Interviewer: The target is a pectinesterase inhibitor domain-containing protein from asterids: MARPSLRLLSLTLFILYSADITKSTVPTNFIEASCSATRHPELCVKSLSIHANAIQKNPYILTQTALTVSLALAESTKANMLKLTSIKGLKAPEYGALKDCLDQIDDSVDRLSQSIREIEKLSEAQGEDFMWHKSNVQTWSSSALTDIKTCEEGFSGQTLDGKIKASVQGQVTNVEQLISNALALIKQCEAKH

The starting nanobody, numbered sequentially along its chain, is: QVQLVESGGGLVQAGGSLRLSCAVSGRTFRINPVGWFRQAPGKEREFVATITPNGDYALYADSVKGRFTISRDTAKNMVFLQMNSLKIEDTALYYCAVGRPGGSDGYRLPSDYGYWGQGTQVTVSS

A model of the two together, with the target as the first chain:
């Protein structure tokens, strides 16, 4: 028998954790089913499940949330790259790759912002207007994805291996994967009855 | 710098056909809708048709639905308006325009468009 306070603390944490997990799993069935068709289903579920209460079973809120999470990471990635452009000892090829990527991320942020606003219009649309808005959301989100892929490719190859590449590569890949998932979720959106 | 040049207007008999072309330069073309508007003398500029950036969906004014078809060739930076079964009421100066980000639902308003051509005249005779 260990100390009573440790056992009480462990039991309390287990009860609270179990209750939180139970509440999360009931509303996440819709998220899990929707994410199963994405290229990165585990990331899709992980990134969206903390928003399960807001999403419920609404595919438009699901998709808008996926785009919003992508935008937030893109903005955080941009902020980190801006800091890196000012460090001492930055090599000219590294500076060039950062600046090129910052231009791509700026455009990607604009396209994601357009897409987020257009999802609201899509959720209210019917008939040909629905298809019009869905096509726009897909176009703008795809453009945002292409921007991030161009940034990621700009750091490819061994000539840029180093601390700068190591600092940004994971974040850029994560932004790419989040936008890719959001695109798959947009494709699943269908007009309301 | 976005430039739009319309062509293909002219005189045509009622019931006839014309095909308008719009050459669009600049990066804005590839990511924004493109529309056609028309203006008869003494009237306000009127929405005719608009098309998504990738060309897969279009919206039309009720007065032209079934008679006019908008299309685009993204590789050639061209937008087209095929006008069939023309009526005297279709007589107008026709403009193409490139949409601005954040336009209204369906991009049916002139305020949804940031760049305009000079127009091409279509005259339908009886």
């Amino acid at each position: 028998m260990a100390r009573p306070s440790l056992r009480l603390l462990s039991l309390t944490l287990f009860i609270l954790y179990s209750a939180d997990i139970t509440k999360s799993t009931v509303p996440t069935n819709f998220i899990e089913a929707s994410c199963s068709a994405t290229r990165h289903p585990e990331l899709c579920v992980k990134s969206l499940s903390i928003h399960a209460n807001a999403i419920q079973k609404n595919p438009y809120i699901l998709t808008q949330t996926a785009l919003t999470v992508s935008l937030a990471l893109a903005e955080s990635t941009k902020a980190n790259m801006l800091k890196l452009t000012s460090i001492k000892g930055l090599k000219a090829p590294e500076y060039g790759a950062l600046k090129d990527c910052l231009d791509q991320i700026d455009d990607s942020v604009d396209r994601l912002s357009q897409s987020i606003r257009e999802i609201e219009k899509l959720s209210e649309a019917q008939g040909e207007d629905f298809m019009w808005h869905k096509s726009n959301v897909q176009t703008w989100s795809s453009s945002a994805l292409t921007d991030i892929k161009t940034c990621e490719e700009g750091f490819s190859g061994q000539t840029l291996d180093g601390k700068i590449k190591a600092s940004v590569q994971g974040q850029v890949t994560n932004v790419e994967q989040l936008i890719s998932n959001a695109l798959a979720l947009i494709k699943q959106c269908e007009a309301k009855h | 710098q976005v430039q739009l040049v319309e062509s293909g207007g002219g005189l045509v008999q009622a019931g006839g056909s014309l095909r308008l072309s719009c050459a669009v330069s600049g990066r804005t073309f590839r990511i924004n809708p493109v529309g056609w508007f028309r203006q008869a003398p003494g009237k306000e500029r009127e929405f005719v048709a608009t098309i998504t950036p990738n060309g897969d969906y279009a919206l039309y004014a009720d007065s032209v639905k079934g008679r006019f078809t908008i299309s685009r060739d993204t590789a050639k930076n061209m937008v087209f308006l095929q006008m069939n079964s023309l009526k005297i009421e279709d007589t107008a100066l026709y403009y193409c325009a490139v949409g601005r980000p954040g336009g209204s639902d369906g991009y049916r308003l002139p305020s949804d468009y940031g760049y305009w051509g000079q127009g091409t005249q279509v005259t339908v005779s009886s």

Where do they meet?

Designer: On a helical face of the target, spanning D107 to S143. The binder's P33, T50, T52, L59 and Y107 gather around target W132, while its R27, K65 and R108 pair with target D107, E128 and D129, respectively. All structures and binding outcomes here are computed, and none is measured. Each variant is compared with the baseline, the best design so far.

Interviewer: Binder D56, in CDR2, hydrogen-bonds to target S135. How does predicted affinity compare after D56→G?

Designer: It is far lower, so the baseline stays. No reliable pose emerges. Glycine removes the bonding side chain and may also make the loop too flexible.

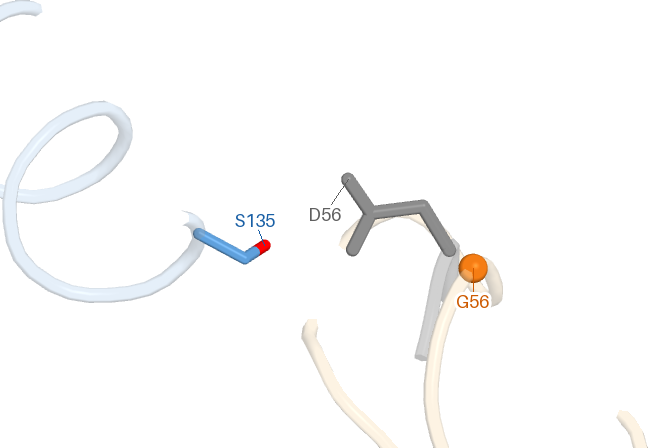
D56→G near target S135, with the old side chain gray, the new residue orange and the target blue. Here and below, any dashes link polar atoms that lie close in one sampled model; the description keeps to bonds found in a majority of the models.

Interviewer: Nearby N54 also hydrogen-bonds to S135. Does N54→K outperform the baseline?

Designer: It is predicted to, and becomes the new baseline. The lysine only grazes target S135, Q138 and T139. Its reach may suit this polar patch, but such light contacts don't explain the gain.

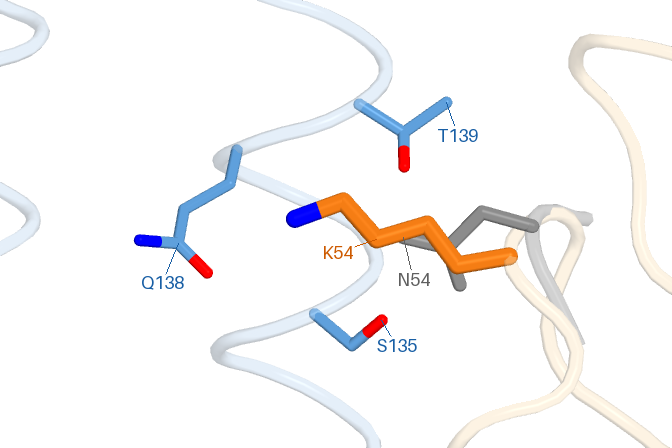
N54→K with target S135, Q138 and T139.

Interviewer: In CDR2, T50 rests on target W132, and Y57 on M131 and S135. With T50→D and Y57→S together, is modelled binding tightened or loosened?

Designer: Greatly loosened, and we drop both. The complex has no dependable pose. A charge against tryptophan and the loss of a large ring could each be costly.

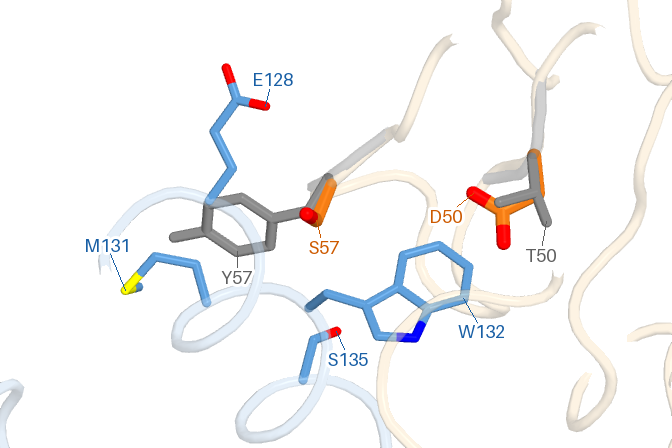
T50→D and Y57→S laid onto the earlier pose, with target E128, M131, W132 and S135.

Interviewer: Binder T52 lies against W132 and S135. Is T52→S an improvement?

Designer: No, a predicted regression. Serine keeps the W132 contact but loses S135. Threonine's methyl group probably helps fill the space and orient the hydroxyl.

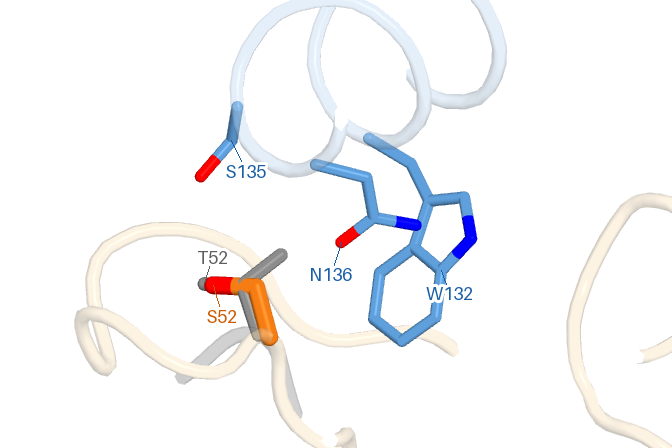
T52→S with target W132, S135 and N136.

Interviewer: P33 in CDR1 and T50 both touch W132. Would binding be better or worse after P33→R and T50→N?

Designer: Much worse, the prediction says, with no trustworthy pose. Bulkier, more polar residues may crowd the tryptophan, though neither mutation can be blamed alone.

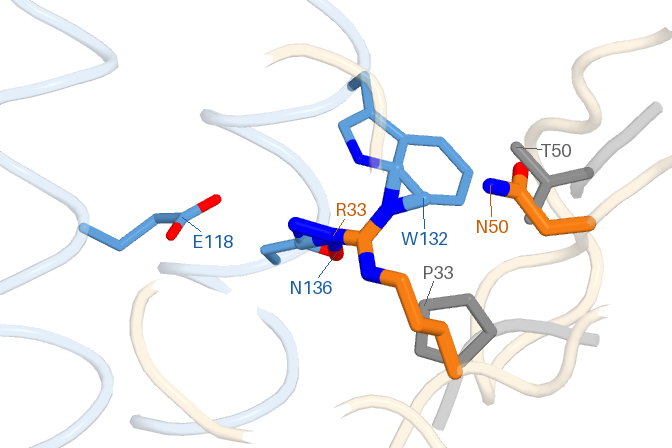
P33→R and T50→N with target E118, W132 and N136.

Interviewer: Y57 contacts M131 and S135, and D105 in CDR3 brushes target K121 and H133. Would Y57→I with D105→A bind any differently?

Designer: Yes, it is expected to bind more strongly, and both mutations join the baseline. I57 sits against M131 and W132, while A105 skims D129 and H133. Isoleucine plausibly suits those two hydrophobic neighbors, but this variant can't divide the credit.

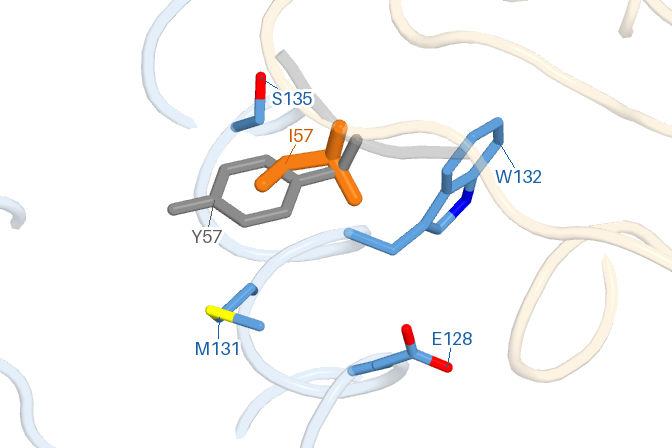
Y57→I with target E128, M131, W132 and S135.

Interviewer: The backbone of G106, in CDR3, hydrogen-bonds to target H133. What happens to affinity with G106→D?

Designer: Computed affinity falls. That bond goes, as does binder P101's contact with target Q114. The aspartate lands near target D129, so repulsion is a likely cause.

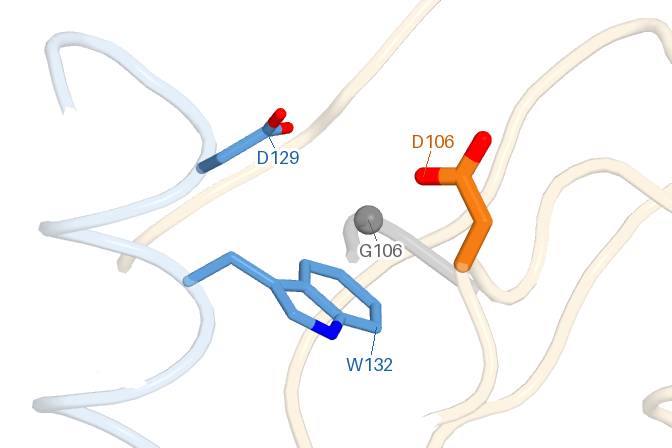
G106→D with target D129 and W132.

Interviewer: In CDR3, P101 touches Q114 and R108 forms a salt bridge with D129. Does P101→D with R108→Y beat the baseline?

Designer: No, it is predicted to underperform. D101 keeps Q114 and pairs with target R111, Y108 hydrogen-bonds to D129, and binder A105 gains a backbone bond to W132. These additions may not repay the loss of the original salt bridge or proline's rigidity.

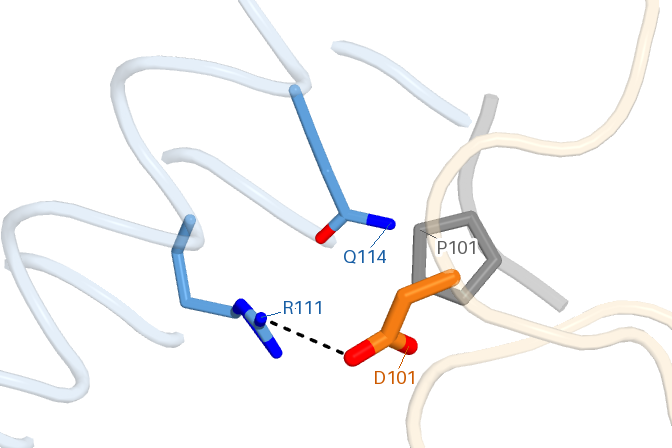
P101→D with target R111 and Q114, the old binder laid onto the new pose.

Interviewer: L59, in CDR2, lies against target E128 and W132. Does L59→K tighten or loosen binding?

Designer: It loosens it, by the look of the model. Lysine keeps both contacts and forms a salt bridge with D129, but binder R108 loses its own. One bridge replaces another, and leucine is probably the better partner for tryptophan.

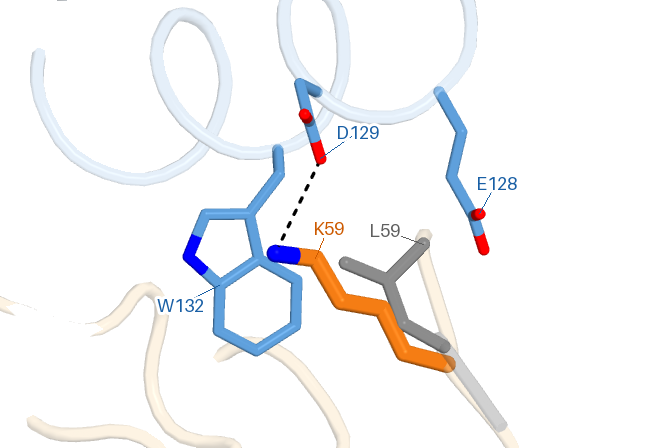
L59→K with target E128, D129 and W132.

Interviewer: Y107, in CDR3, now contacts W132 and H133. Does Y107→A improve binding?

Designer: Yes, it is a predicted improvement, and we carry it forward. Alanine still touches W132. Binder G102 gains a backbone hydrogen bond to target R117, while P101 leaves Q114. Removing the ring may let the loop settle more comfortably.

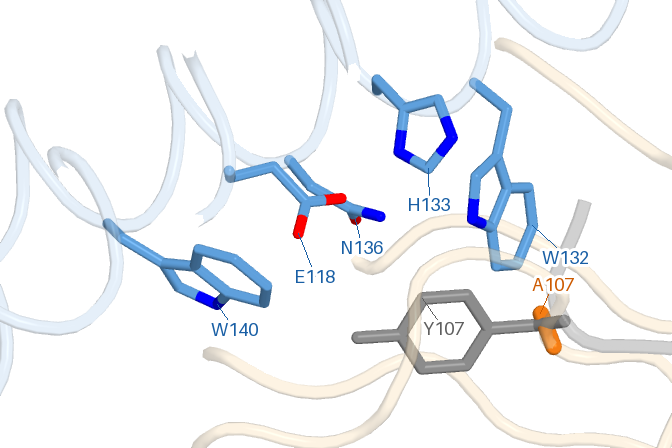
Y107→A with target E118, W132, H133, N136 and W140.

Interviewer: Back to L59, against E128 and W132. Better or worse with L59→N?

Designer: Far worse in the model. Asparagine holds only W132, and both the G102 bond to R117 and the R108 bridge to D129 disappear. As with lysine, a polar replacement seems to unsettle the neighboring CDR3 loop.

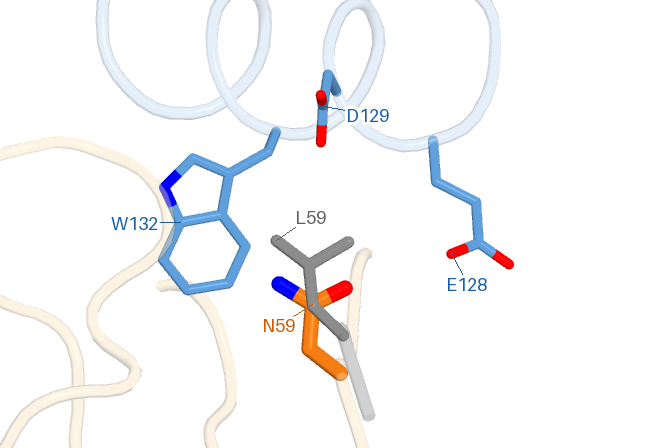
L59→N with target E128, D129 and W132.

Interviewer: Binder A105 now rests on K121. Would restoring aspartate, A105→D, make a difference?

Designer: Essentially none to predicted binding, so alanine stays. D105 finds no lasting contact. Binder I31 and P101 pick up packing against target W140, while G102 loses R117. This hints that Y57→I drove the earlier paired gain, although the baseline has changed since.

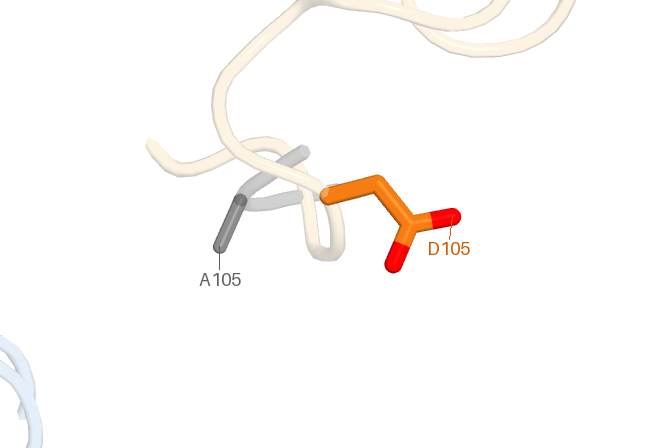
A105→D, with the old binder laid onto the new pose.

Interviewer: I31 in CDR1 touches target R111 and bonds to W140 through its backbone, and P53 in CDR2 rests on T139. How does affinity compare with I31→L and P53→A?

Designer: It is predicted to be higher, making this the baseline. L31 keeps the backbone bond but leaves R111, A53 only grazes T139, and binder T52 gains a hydrogen bond to S135. The loops may sit better, though neither mutation is isolated.

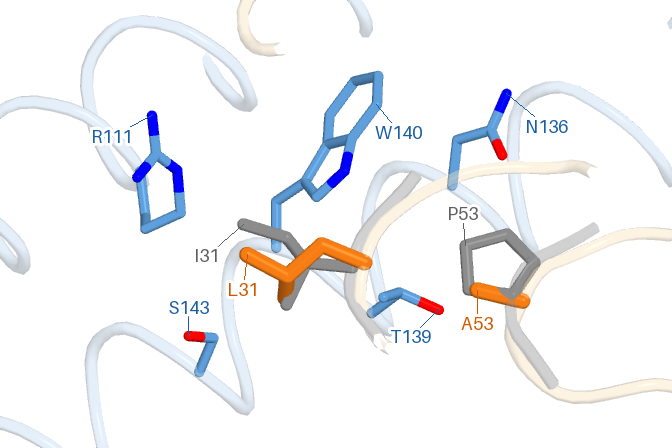
I31→L and P53→A with target R111, N136, T139, W140 and S143.

Interviewer: P33 sits against W132. Does P33→V outperform the baseline?

Designer: No, it falls short in the prediction. Valine still touches W132 and binder L31 reaches target S143, but R27 loses its bridge to target D107 and T52 its bond to S135. Proline may be holding CDR1 in shape.

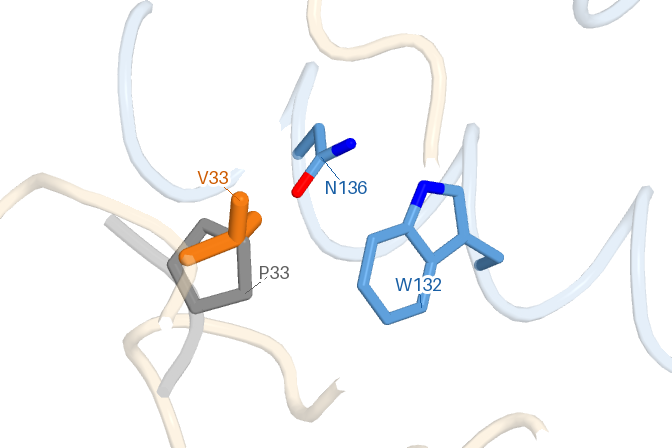
P33→V with target W132 and N136.

Interviewer: T52 contacts W132 and S135, hydrogen-bonding to the latter. Is binding tighter or looser with T52→V?

Designer: Much looser, as modelled, and no credible pose appears. Valine has threonine's shape without its hydroxyl. Taken with the serine result, that suggests this position needs both the methyl and the hydroxyl.

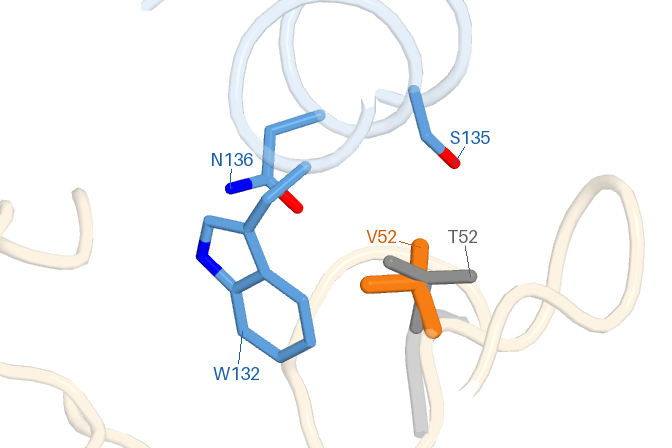
T52→V laid onto the earlier pose, with target W132, S135 and N136.

Interviewer: Take that same T52 on W132 and S135, plus G102, which brushes Q114 and R117. Is T52→K with G102→Q an improvement?

Designer: No, a large predicted regression. K52 touches W132 and bonds to target N136, while Q102 remains peripheral. Binder K65, P101 and R108 gain contacts, but R27 loses its salt bridge, and L31 and D56 their hydrogen bonds. Lysine may be too long here, although the glutamine could contribute.

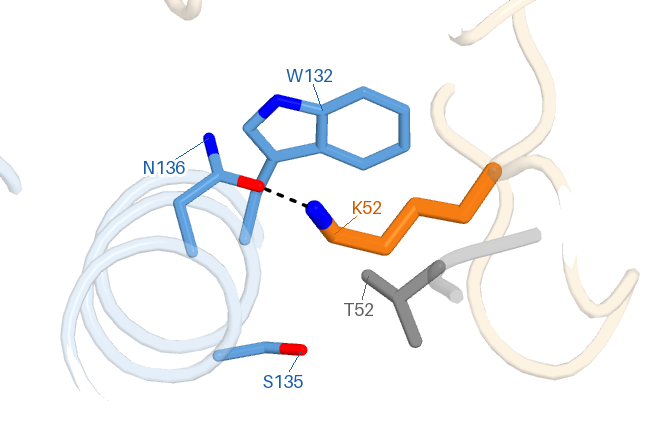
T52→K with target W132, S135 and N136.

Interviewer: I51, in CDR2, has only glancing contact with W132. Would binding be better or worse after I51→F?

Designer: The prediction is far worse, with no convincing pose. So slight a contact doesn't explain that. This position usually faces into the nanobody, where a larger ring could distort CDR2.

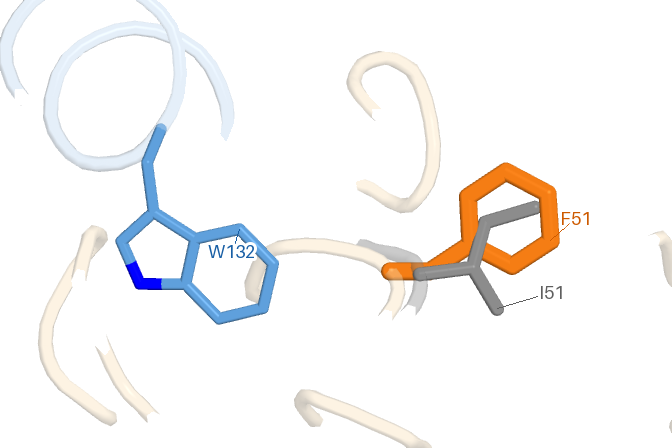
I51→F laid onto the earlier pose, with target W132.

Interviewer: Which design comes out best overall?

Designer: The one carrying I31→L, P53→A, N54→K, Y57→I, D105→A and Y107→A: QVQLVESGGGLVQAGGSLRLSCAVSGRTFRLNPVGWFRQAPGKEREFVATITAKGDIALYADSVKGRFTISRDTAKNMVFLQMNSLKIEDTALYYCAVGRPGGSAGARLPSDYGYWGQGTQVTVSS

It is predicted to bind far better than the start, with a confidently modelled interface. In that model, binder K54 hydrogen-bonds to target Q138 and S104 to K121, while A105 rests on N136.

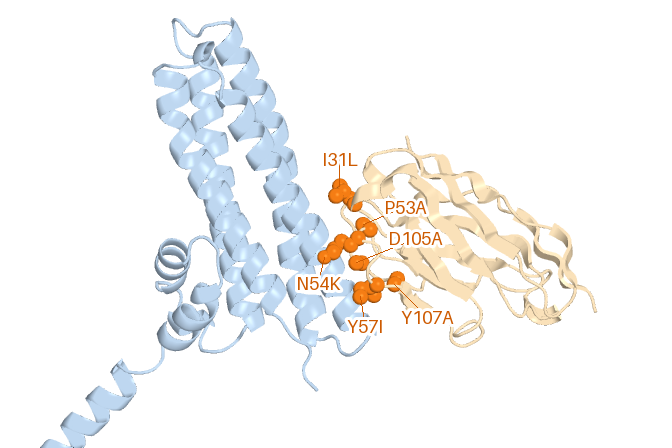
The final complex, with the target pale blue, the binder pale orange and side chains that differ from the start as orange spheres.

Interviewer: So what does this target want from a binder?

Designer: The predictions favor compact, largely nonpolar packing around target W132, supplied by binder P33, T50, T52, I57, L59 and A107. Target S135 is best served by threonine at binder position 52 and aspartate at 56, with lysine favored at 54. Around that center, the best design keeps binder R27 and R108 paired with target D107 and D129, and L31's backbone bonded to W140. Position 105 accepts alanine or aspartate.

They disfavor added charge or bulk against W132, polar residues at binder position 59, an acid at 106 near target D129, a large ring at 51, and replacing P33. A new salt bridge is no guarantee of better predicted binding, especially when it displaces an existing one.